# Designing a minibinder against a PemK/MazF family toxin

The target is a PemK/MazF family toxin from a type II toxin-antitoxin system of a Marinimicrobia bacterium.

Target sequence: MNCNRWDVVLVKYPFTDPHTIKKRPALVLSTHSIGNNGYAIIMMITTSKATGRNYGDYQLKNWKEAGLLKPSTVKMRFATVNTDIIIKKIGQLQRKDISFLKDIITSFIAH

Starting binder, 73 residues: MSDEEHVRRFARRLRREGGPEDFLSDLSPGFTTALLLRTLLELAPIRNRRRRRAIERLAREYARAARRRRRRR

Modelled complex:
């Protein structure tokens, strides 16, 4: 699956039963090809109702336009994944959210 | 605190608190840290050029060290 920065995607998240595939939304920050394998750096997305407030978390303003079904928060938590666990693109962050998130990431690096 | 010390602290925080480990990837932690640092530099313009350069150097160090460890396995 090919994806681009700022895409909102569904990823396989097999923490529990390997016969049940959990799907989680995530935000793509970058993609990389290393050898014959594709990788992506992602940030996890949770519903805003299910998450507490942590430093660096960003509550999306345009979550619906980004393809999400509920008010959602981008967590300041990063992971690297093989692109084969990315199920599909469901949307893309909107310009204002991209701008705010970049500012928050900049502050997080400085903290 | 020096710019290098700030950047090393940041990189350690990223590895511990920035997200799940790379259980969904076969890349080493060093490679993933290097990729993450480079990605963040592209997204977040760091006005302090010394700190920016320190992050760039650290990313290269992580990548280089990760390649050496793979050869020994």
């Amino acid at each position: 699956m090919n994806c681009n920065r700022w895409d909102v995607v569904l990823v396989k998240y097999p923490f529990t039963d390997p016969h049940t595939i959990k799907k989680r939304p995530a935000l793509v920050l970058s993609t990389h090809s290393i050898g014959n394998n594709g990788y992506a750096i992602i940030m996890m997305i949770t519903t805003s109702k299910a998450t507490g407030r942590n430093y660096g978390d960003y509550q999306l303003k345009n979550w619906k336009e980004a393809g999400l079904l509920k008010p959602s928060t981008v967590k300041m938590r990063f992971a690297t994944v093989n692109t084969d666990i990315i199920i599909k693109k469901i949307g893309q962050l909107q310009r204002k959210d991209i701008s705010f998130l970049k500012d928050i990431i900049t502050s997080f690096i400085a903290h | 605190m020096s710019d290098e010390e700030h950047v090393r602290r940041f990189a350690r925080r990223l590895r511990r608190e920035g997200g799940p480990e790379d259980f969904l990837s076969d890349l080493s932690p060093g490679f993933t840290t290097a990729l993450l640092l480079r990605t963040l530099l592209e997204l977040a313009p760091i006005r302090n050029r010394r700190r920016r350069r320190a992050i760039e150097r650290l990313a290269r160090e992580y990548a280089r060290a990760a390649r050496r460890r793979r050869r020994r396995r």

The site spans target strands bearing Trp6, Leu29, Tyr39, Ile41 and Arg77 to Asn82, and a helix bearing Ile105, Phe108 and Ile109. The binder meets it mainly through helices 1 and 2 and their adjoining loops. Every structure and change in binding here comes from computation, not measurement.

Each variant makes replacements in the template, the best binder so far, which stays in place until a variant beats it.

## Helix 2 and its surroundings

Q: Do L36H and E42K cost us any binding to the target?

A: No cost is predicted. In helix 2, His36 keeps leucine's contacts with target Ile41 and Phe78, reaches Ala79 and hydrogen-bonds to Thr80. Lys42 gives up glutamate's salt bridge to target Arg5, so a gain and a loss may cancel.

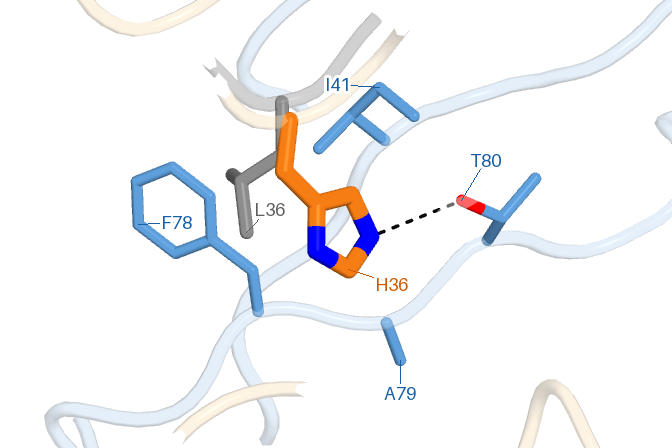
L36H beside target Ile41, Phe78, Ala79 and Thr80, with the old side chain gray, the new one orange and target residues blue. These views use one predicted model apiece and draw its polar contacts as dashes; only those that persist from model to model count as bonds in the text.

Q: Do E17D and L36M hurt binding?

A: No, predicted binding is essentially unchanged. Flexible, nonpolar Met36 covers target Ile41 and Phe78 as leucine does, and adds Ala79. Position 17, in helix 1, only grazes the target with either acid.

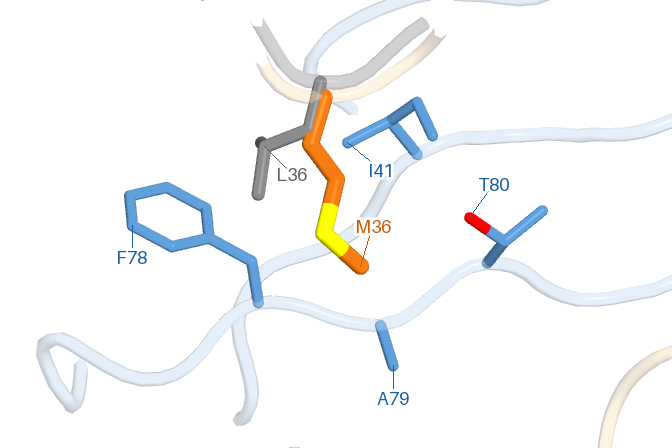
L36M with target Ile41, Phe78, Ala79 and Thr80.

Q: What is your best estimate: do L14G and A44Y strengthen, weaken or preserve binding?

A: They weaken it, by this estimate. Gly14 loses leucine's contact with target Phe78 and may loosen helix 1. Just past helix 2, Tyr44 trades alanine's contact with target Ile105 for Lys102 and a hydrogen bond to Asp103. Either replacement could be responsible.

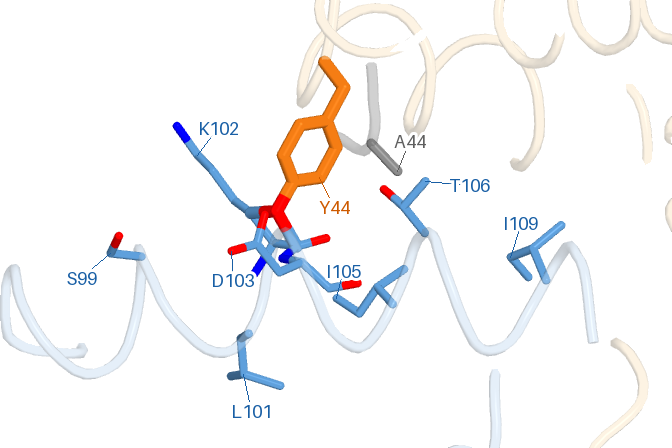
A44Y with target Lys102, Asp103, Ile105 and Thr106.

Q: Do P20E and L36Y bring stronger binding than the template's?

A: No, modelled binding weakens. Tyr36 keeps leucine's partners and hydrogen-bonds to target Thr80, but binder Leu24 loses target Pro14, Val81 and Asn82. The bulky ring, or the loss of rigid Pro20 at the interface's edge, may shift the loop between the helices.

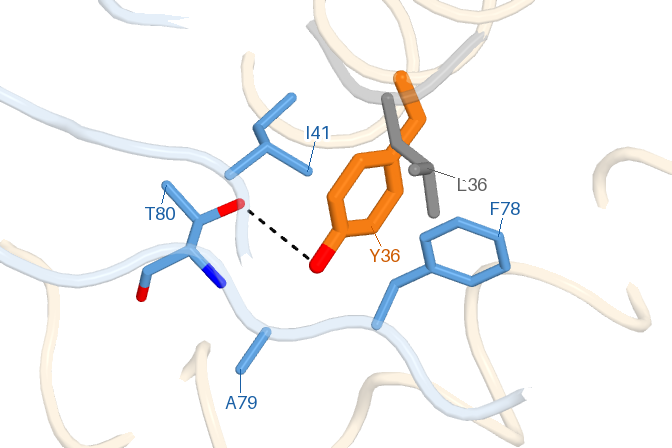
L36Y with target Ile41, Phe78, Ala79 and Thr80.

## The loop between helices 1 and 2

Q: Is there a binding cost to S25L and D26T?

A: Yes, some binding is predicted to be lost. Ser25 rests against target Thr80 and Val81, whereas Leu25 finds no stable partner. Thr26 loses aspartate's hydrogen bond to target Tyr39. This stretch seems suited to its original small, polar residues.

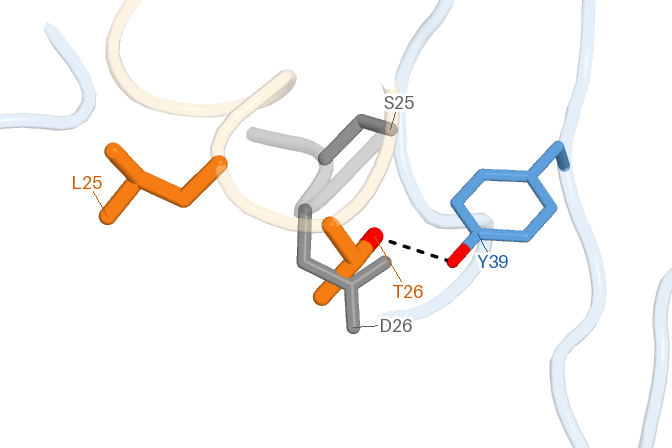
S25L and D26T near target Tyr39, with the old binder laid onto the new pose.

Q: Do R13K and L27M harm binding?

A: Yes, they are predicted to. Lys13, in helix 1, makes firmer contact with target Phe108 than arginine does, and Met27 keeps leucine's partners, target Ile34 and Tyr39. However, binder Leu24 and Ser25 both leave target Val81, so the cost may be indirect.

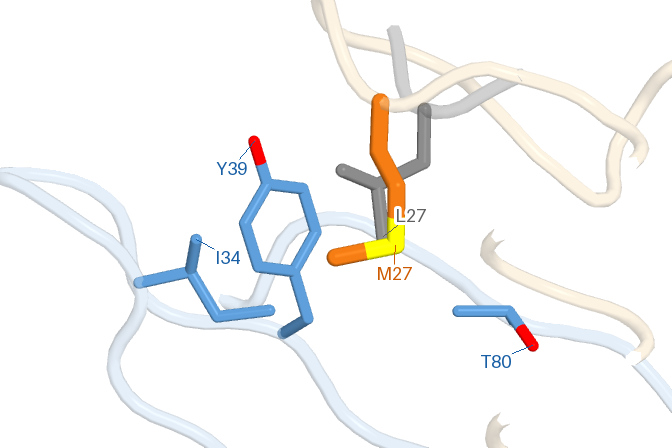
L27M with target Ile34, Tyr39 and Thr80.

## Helix 2 and its flanking loops

Q: Would you estimate that E42M and I46Y strengthen, weaken or preserve binding?

A: The estimate is weaker binding. Met42 touches target Arg5 but cannot form a salt bridge, and Tyr46, in the loop after helix 2, loses isoleucine's contact with target Ile109. Binder Leu24 also slips. Since the earlier Lys42 variant holds up without the bridge, that loss may not be the whole explanation.

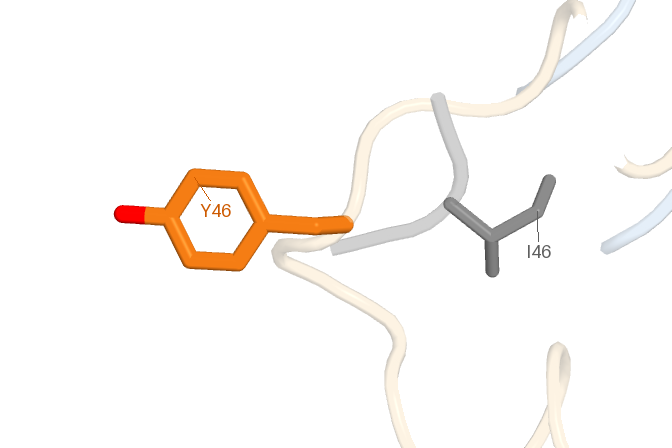
I46Y, with the old binder laid onto the new pose and no target residue close enough to draw.

Q: Do L24I, L35V and L43F give stronger binding than the template's?

A: No, predicted binding falls sharply, and no reliable pose emerges. In the template, Leu24 meets target Pro14 and Val81, Leu35 meets His32 and Ile41, and Leu43 meets Arg5, Trp6 and Leu29. Reshaping all these nonpolar contacts at once may spoil the fit.

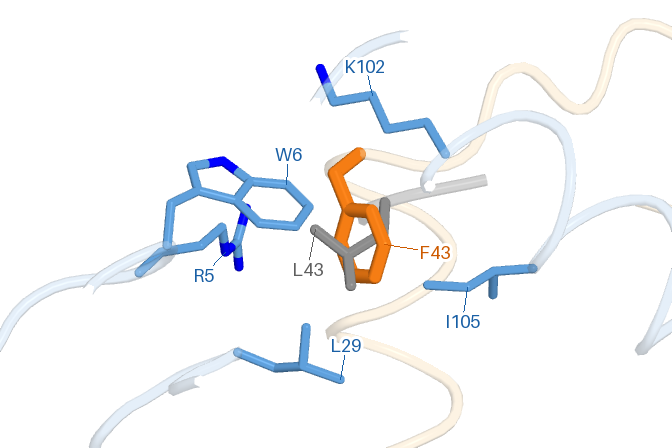
L43F with target Arg5, Trp6, Leu29, Lys102 and Ile105.

Q: Do G19M and T32H cost any binding?

A: No, computed binding holds. Met19, in the loop, reaches target Met44. In helix 2, His32 adds hydrogen bonds to target Thr80, where threonine simply rests. Binder Leu24 loses its backbone hydrogen bond to target Asn82, perhaps offsetting these gains.

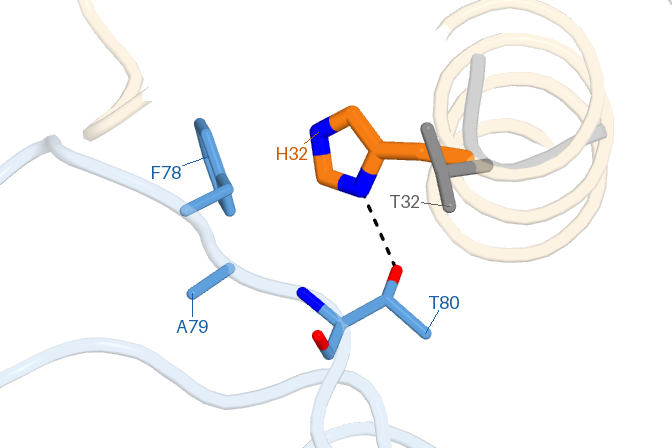
T32H with target Phe78, Ala79 and Thr80.

Q: Do T39L and L43Q hurt binding?

A: Yes, severely in the prediction, leaving no trustworthy pose. Leu39 cannot make threonine's hydrogen bond to target Ser30, and Gln43 puts a polar amide where leucine meets target Trp6 and Leu29. Both plausibly mismatch this patch.

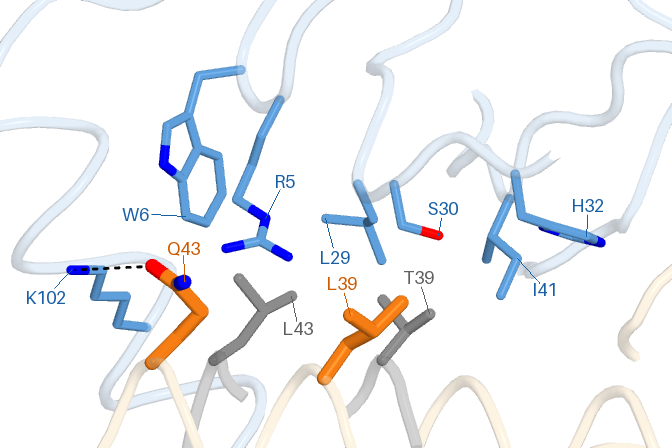
T39L and L43Q with target Arg5, Trp6, Leu29, Ser30, His32 and Ile41.

Q: By your best estimate, do D22Q and L43Q strengthen, weaken or preserve binding?

A: They weaken it, by this estimate. Gln43 keeps target Arg5 and Trp6 but loses Leu29, while loop residue 22, previously marginal, gains a backbone hydrogen bond to target Thr80. The milder decline hints that T39L contributes to the previous collapse.

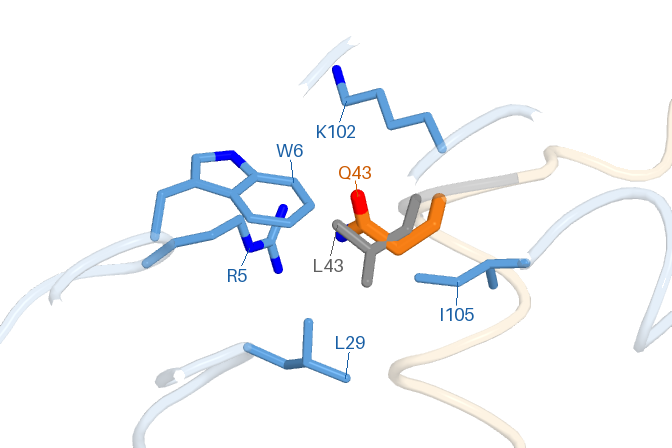
L43Q with target Arg5, Trp6, Leu29, Lys102 and Ile105.

Q: Do L14F, S25D and L36A bring stronger binding than the template's?

A: No, modelled binding is far weaker, with no dependable pose. Template Leu14 and Leu36 both touch target Phe78, and enlarging one while truncating the other may ruin that fit. Asp25 also brings charge to where serine meets target Thr80 and Val81.

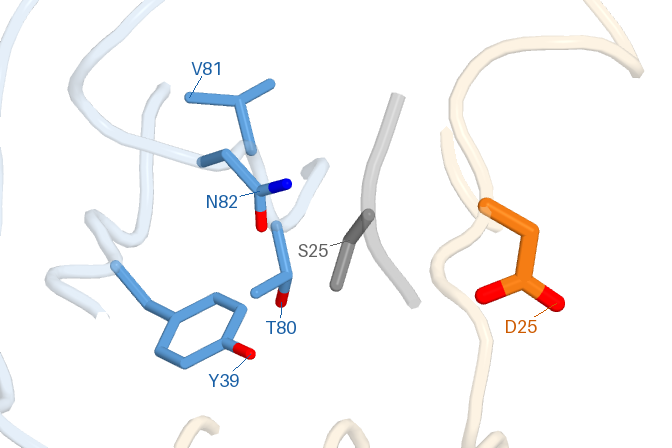
S25D near target Tyr39, Thr80, Val81 and Asn82, with the variant laid onto the earlier design's pose.

Q: Do F23M and L43V cost us anything in binding?

A: No, predicted binding gains, and this variant becomes the template. Loop residue 23 has no lasting target contact before or after. Val43 keeps target Arg5 and Trp6 and, like glutamine, loses Leu29, but it is compact and nonpolar, which may suit the spot. Binder Arg13 gains a hydrogen bond to target Phe108's backbone, though it does so in the D22Q, L43Q variant too.

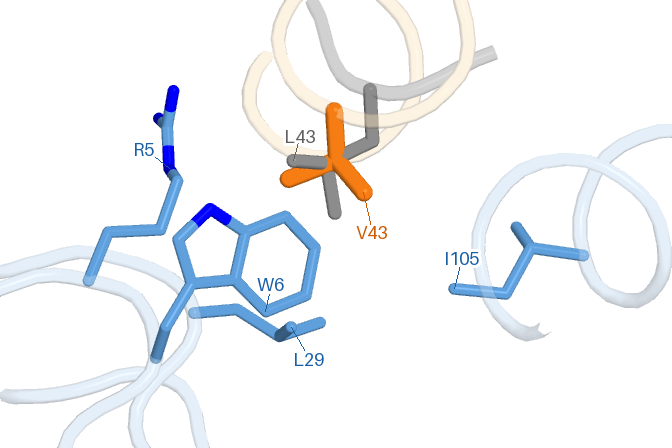
L43V with target Arg5, Trp6, Leu29 and Ile105.

Q: Do T32S and R51Q hurt binding?

A: No, they are predicted to help, and both carry forward. Ser32 hydrogen-bonds to target Thr80 in place of threonine's packing, and binder Leu24 reaches target Ile85. Gln51, in helix 3, only brushes the target, as arginine does. Serine may fit more easily, but neither replacement is tested alone.

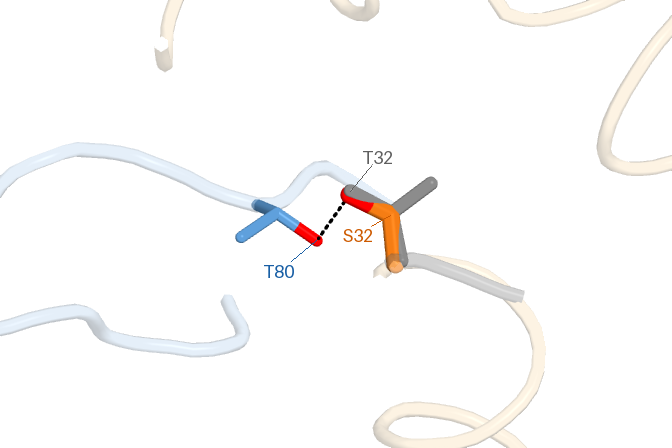
T32S with target Thr80.

## Helix 1 and the surface around target Phe78

Q: Do you expect E17A, L27A and I46V to strengthen, weaken or preserve binding?

A: They are expected to weaken it. Ala27 keeps target Tyr39 but loses Ile34, and binder Leu24 loses target Pro14 and Asn82. Positions 17 and 46 touch only lightly before and after, making the shortened residue 27 a plausible cause.

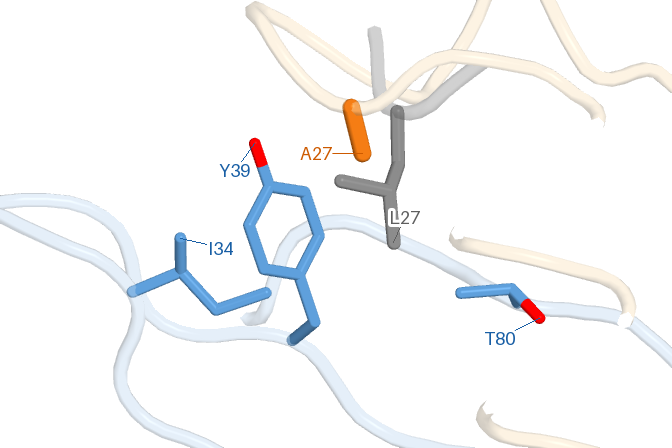
L27A with target Ile34, Tyr39 and Thr80.

Q: Do G18L and L36T produce stronger binding than the template's?

A: No, predicted binding roughly matches it. Leu18, at the start of the loop, skims target Phe78, where glycine has no stable contact. The smaller Thr36 still reaches target Ile41 and Phe78, which may be enough.

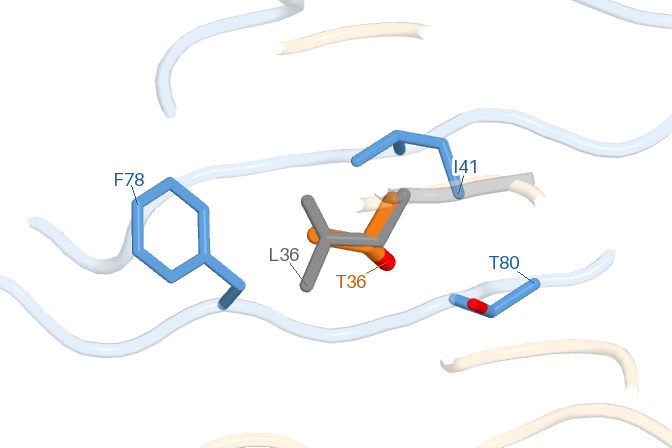
L36T with target Ile41, Phe78 and Thr80.

Q: Is any binding lost with H6F, E17A and G18L?

A: No, modelled binding improves, giving a new template. Where glutamate only grazes target Arg77, Ala17 nestles against Met76, Phe78 and Phe108 and forms a backbone hydrogen bond with Phe78. Binder Arg13 gains target Ile109's backbone and His111. Leu18 touches only lightly, Phe6 gives up histidine's hydrogen bond to target Ala110, and binder Leu14 and Glu21 lose contacts.

Helix 1 seems to settle differently, with alanine allowing a close approach. The earlier variants containing E17A or G18L bring no predicted gain, so the combination may matter.

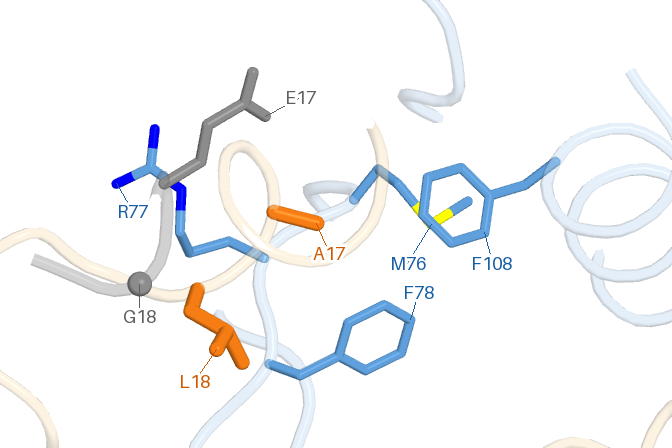
E17A and G18L with target Met76, Arg77, Phe78 and Phe108, with the old binder laid onto the new pose.

Q: Do G19I and F31M hurt binding?

A: No, computed binding barely moves, so the template stays. Ile19 goes from glycine's faint touch to contacts with target Met44, Arg77, Phe78 and Ala79, including a backbone hydrogen bond. Position 31, in helix 2, stays off the target. The contacts do not explain the absence of a gain.

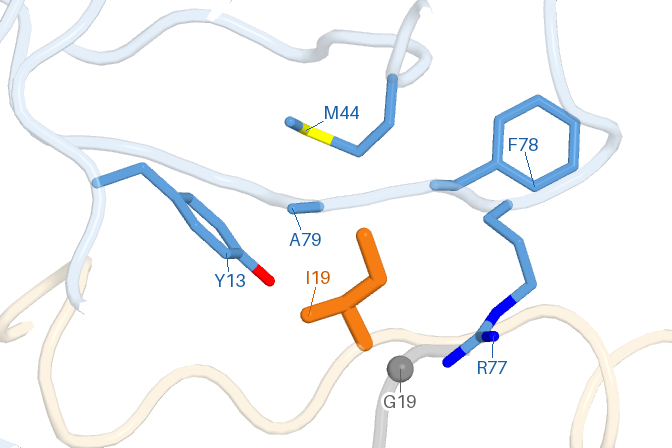
G19I with target Tyr13, Met44, Arg77, Phe78 and Ala79.

## What the target wants

The best design carries H6F, E17A, G18L, F23M, T32S, L43V and R51Q. Its predicted binding is far better than the starting binder's, and its interface is modelled with confidence.

Final sequence: MSDEEFVRRFARRLRRALGPEDMLSDLSPGFSTALLLRTLLEVAPIRNRRQRRAIERLAREYARAARRRRRRR

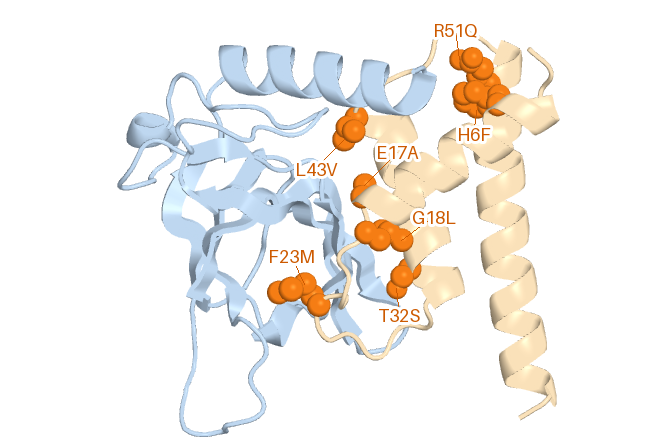
The final complex, with the target pale blue, the binder pale orange and side chains that differ from the start as orange spheres.

The predictions favor nonpolar cover of target Phe78, Phe108 and Ile109, supplied by binder Phe10, Ala17, Leu36, Leu40 and Ile46, with Arg13 hydrogen-bonding to the target helix's backbone. Position 36 tolerates histidine, methionine and threonine, while variants with tyrosine or alanine there fare worse. Beside target Trp6, compact, nonpolar Val43 is favored.

Small polar binder residues complete the fit: Ser25 and Ser32 at target Thr80, Asp26 at Tyr39, and Thr39 at Ser30. Binder Leu27 covers target Ile34, Leu24's backbone pairs with Asn82, and Glu42 forms a possibly dispensable salt bridge with Arg5.

Although the replacements are only tested in combination, the predictions argue against phenylalanine or glutamine at binder position 43, leucine at 39, tyrosine at 44 or 46, and changes to Leu14 or the loop from Leu24 to Leu27.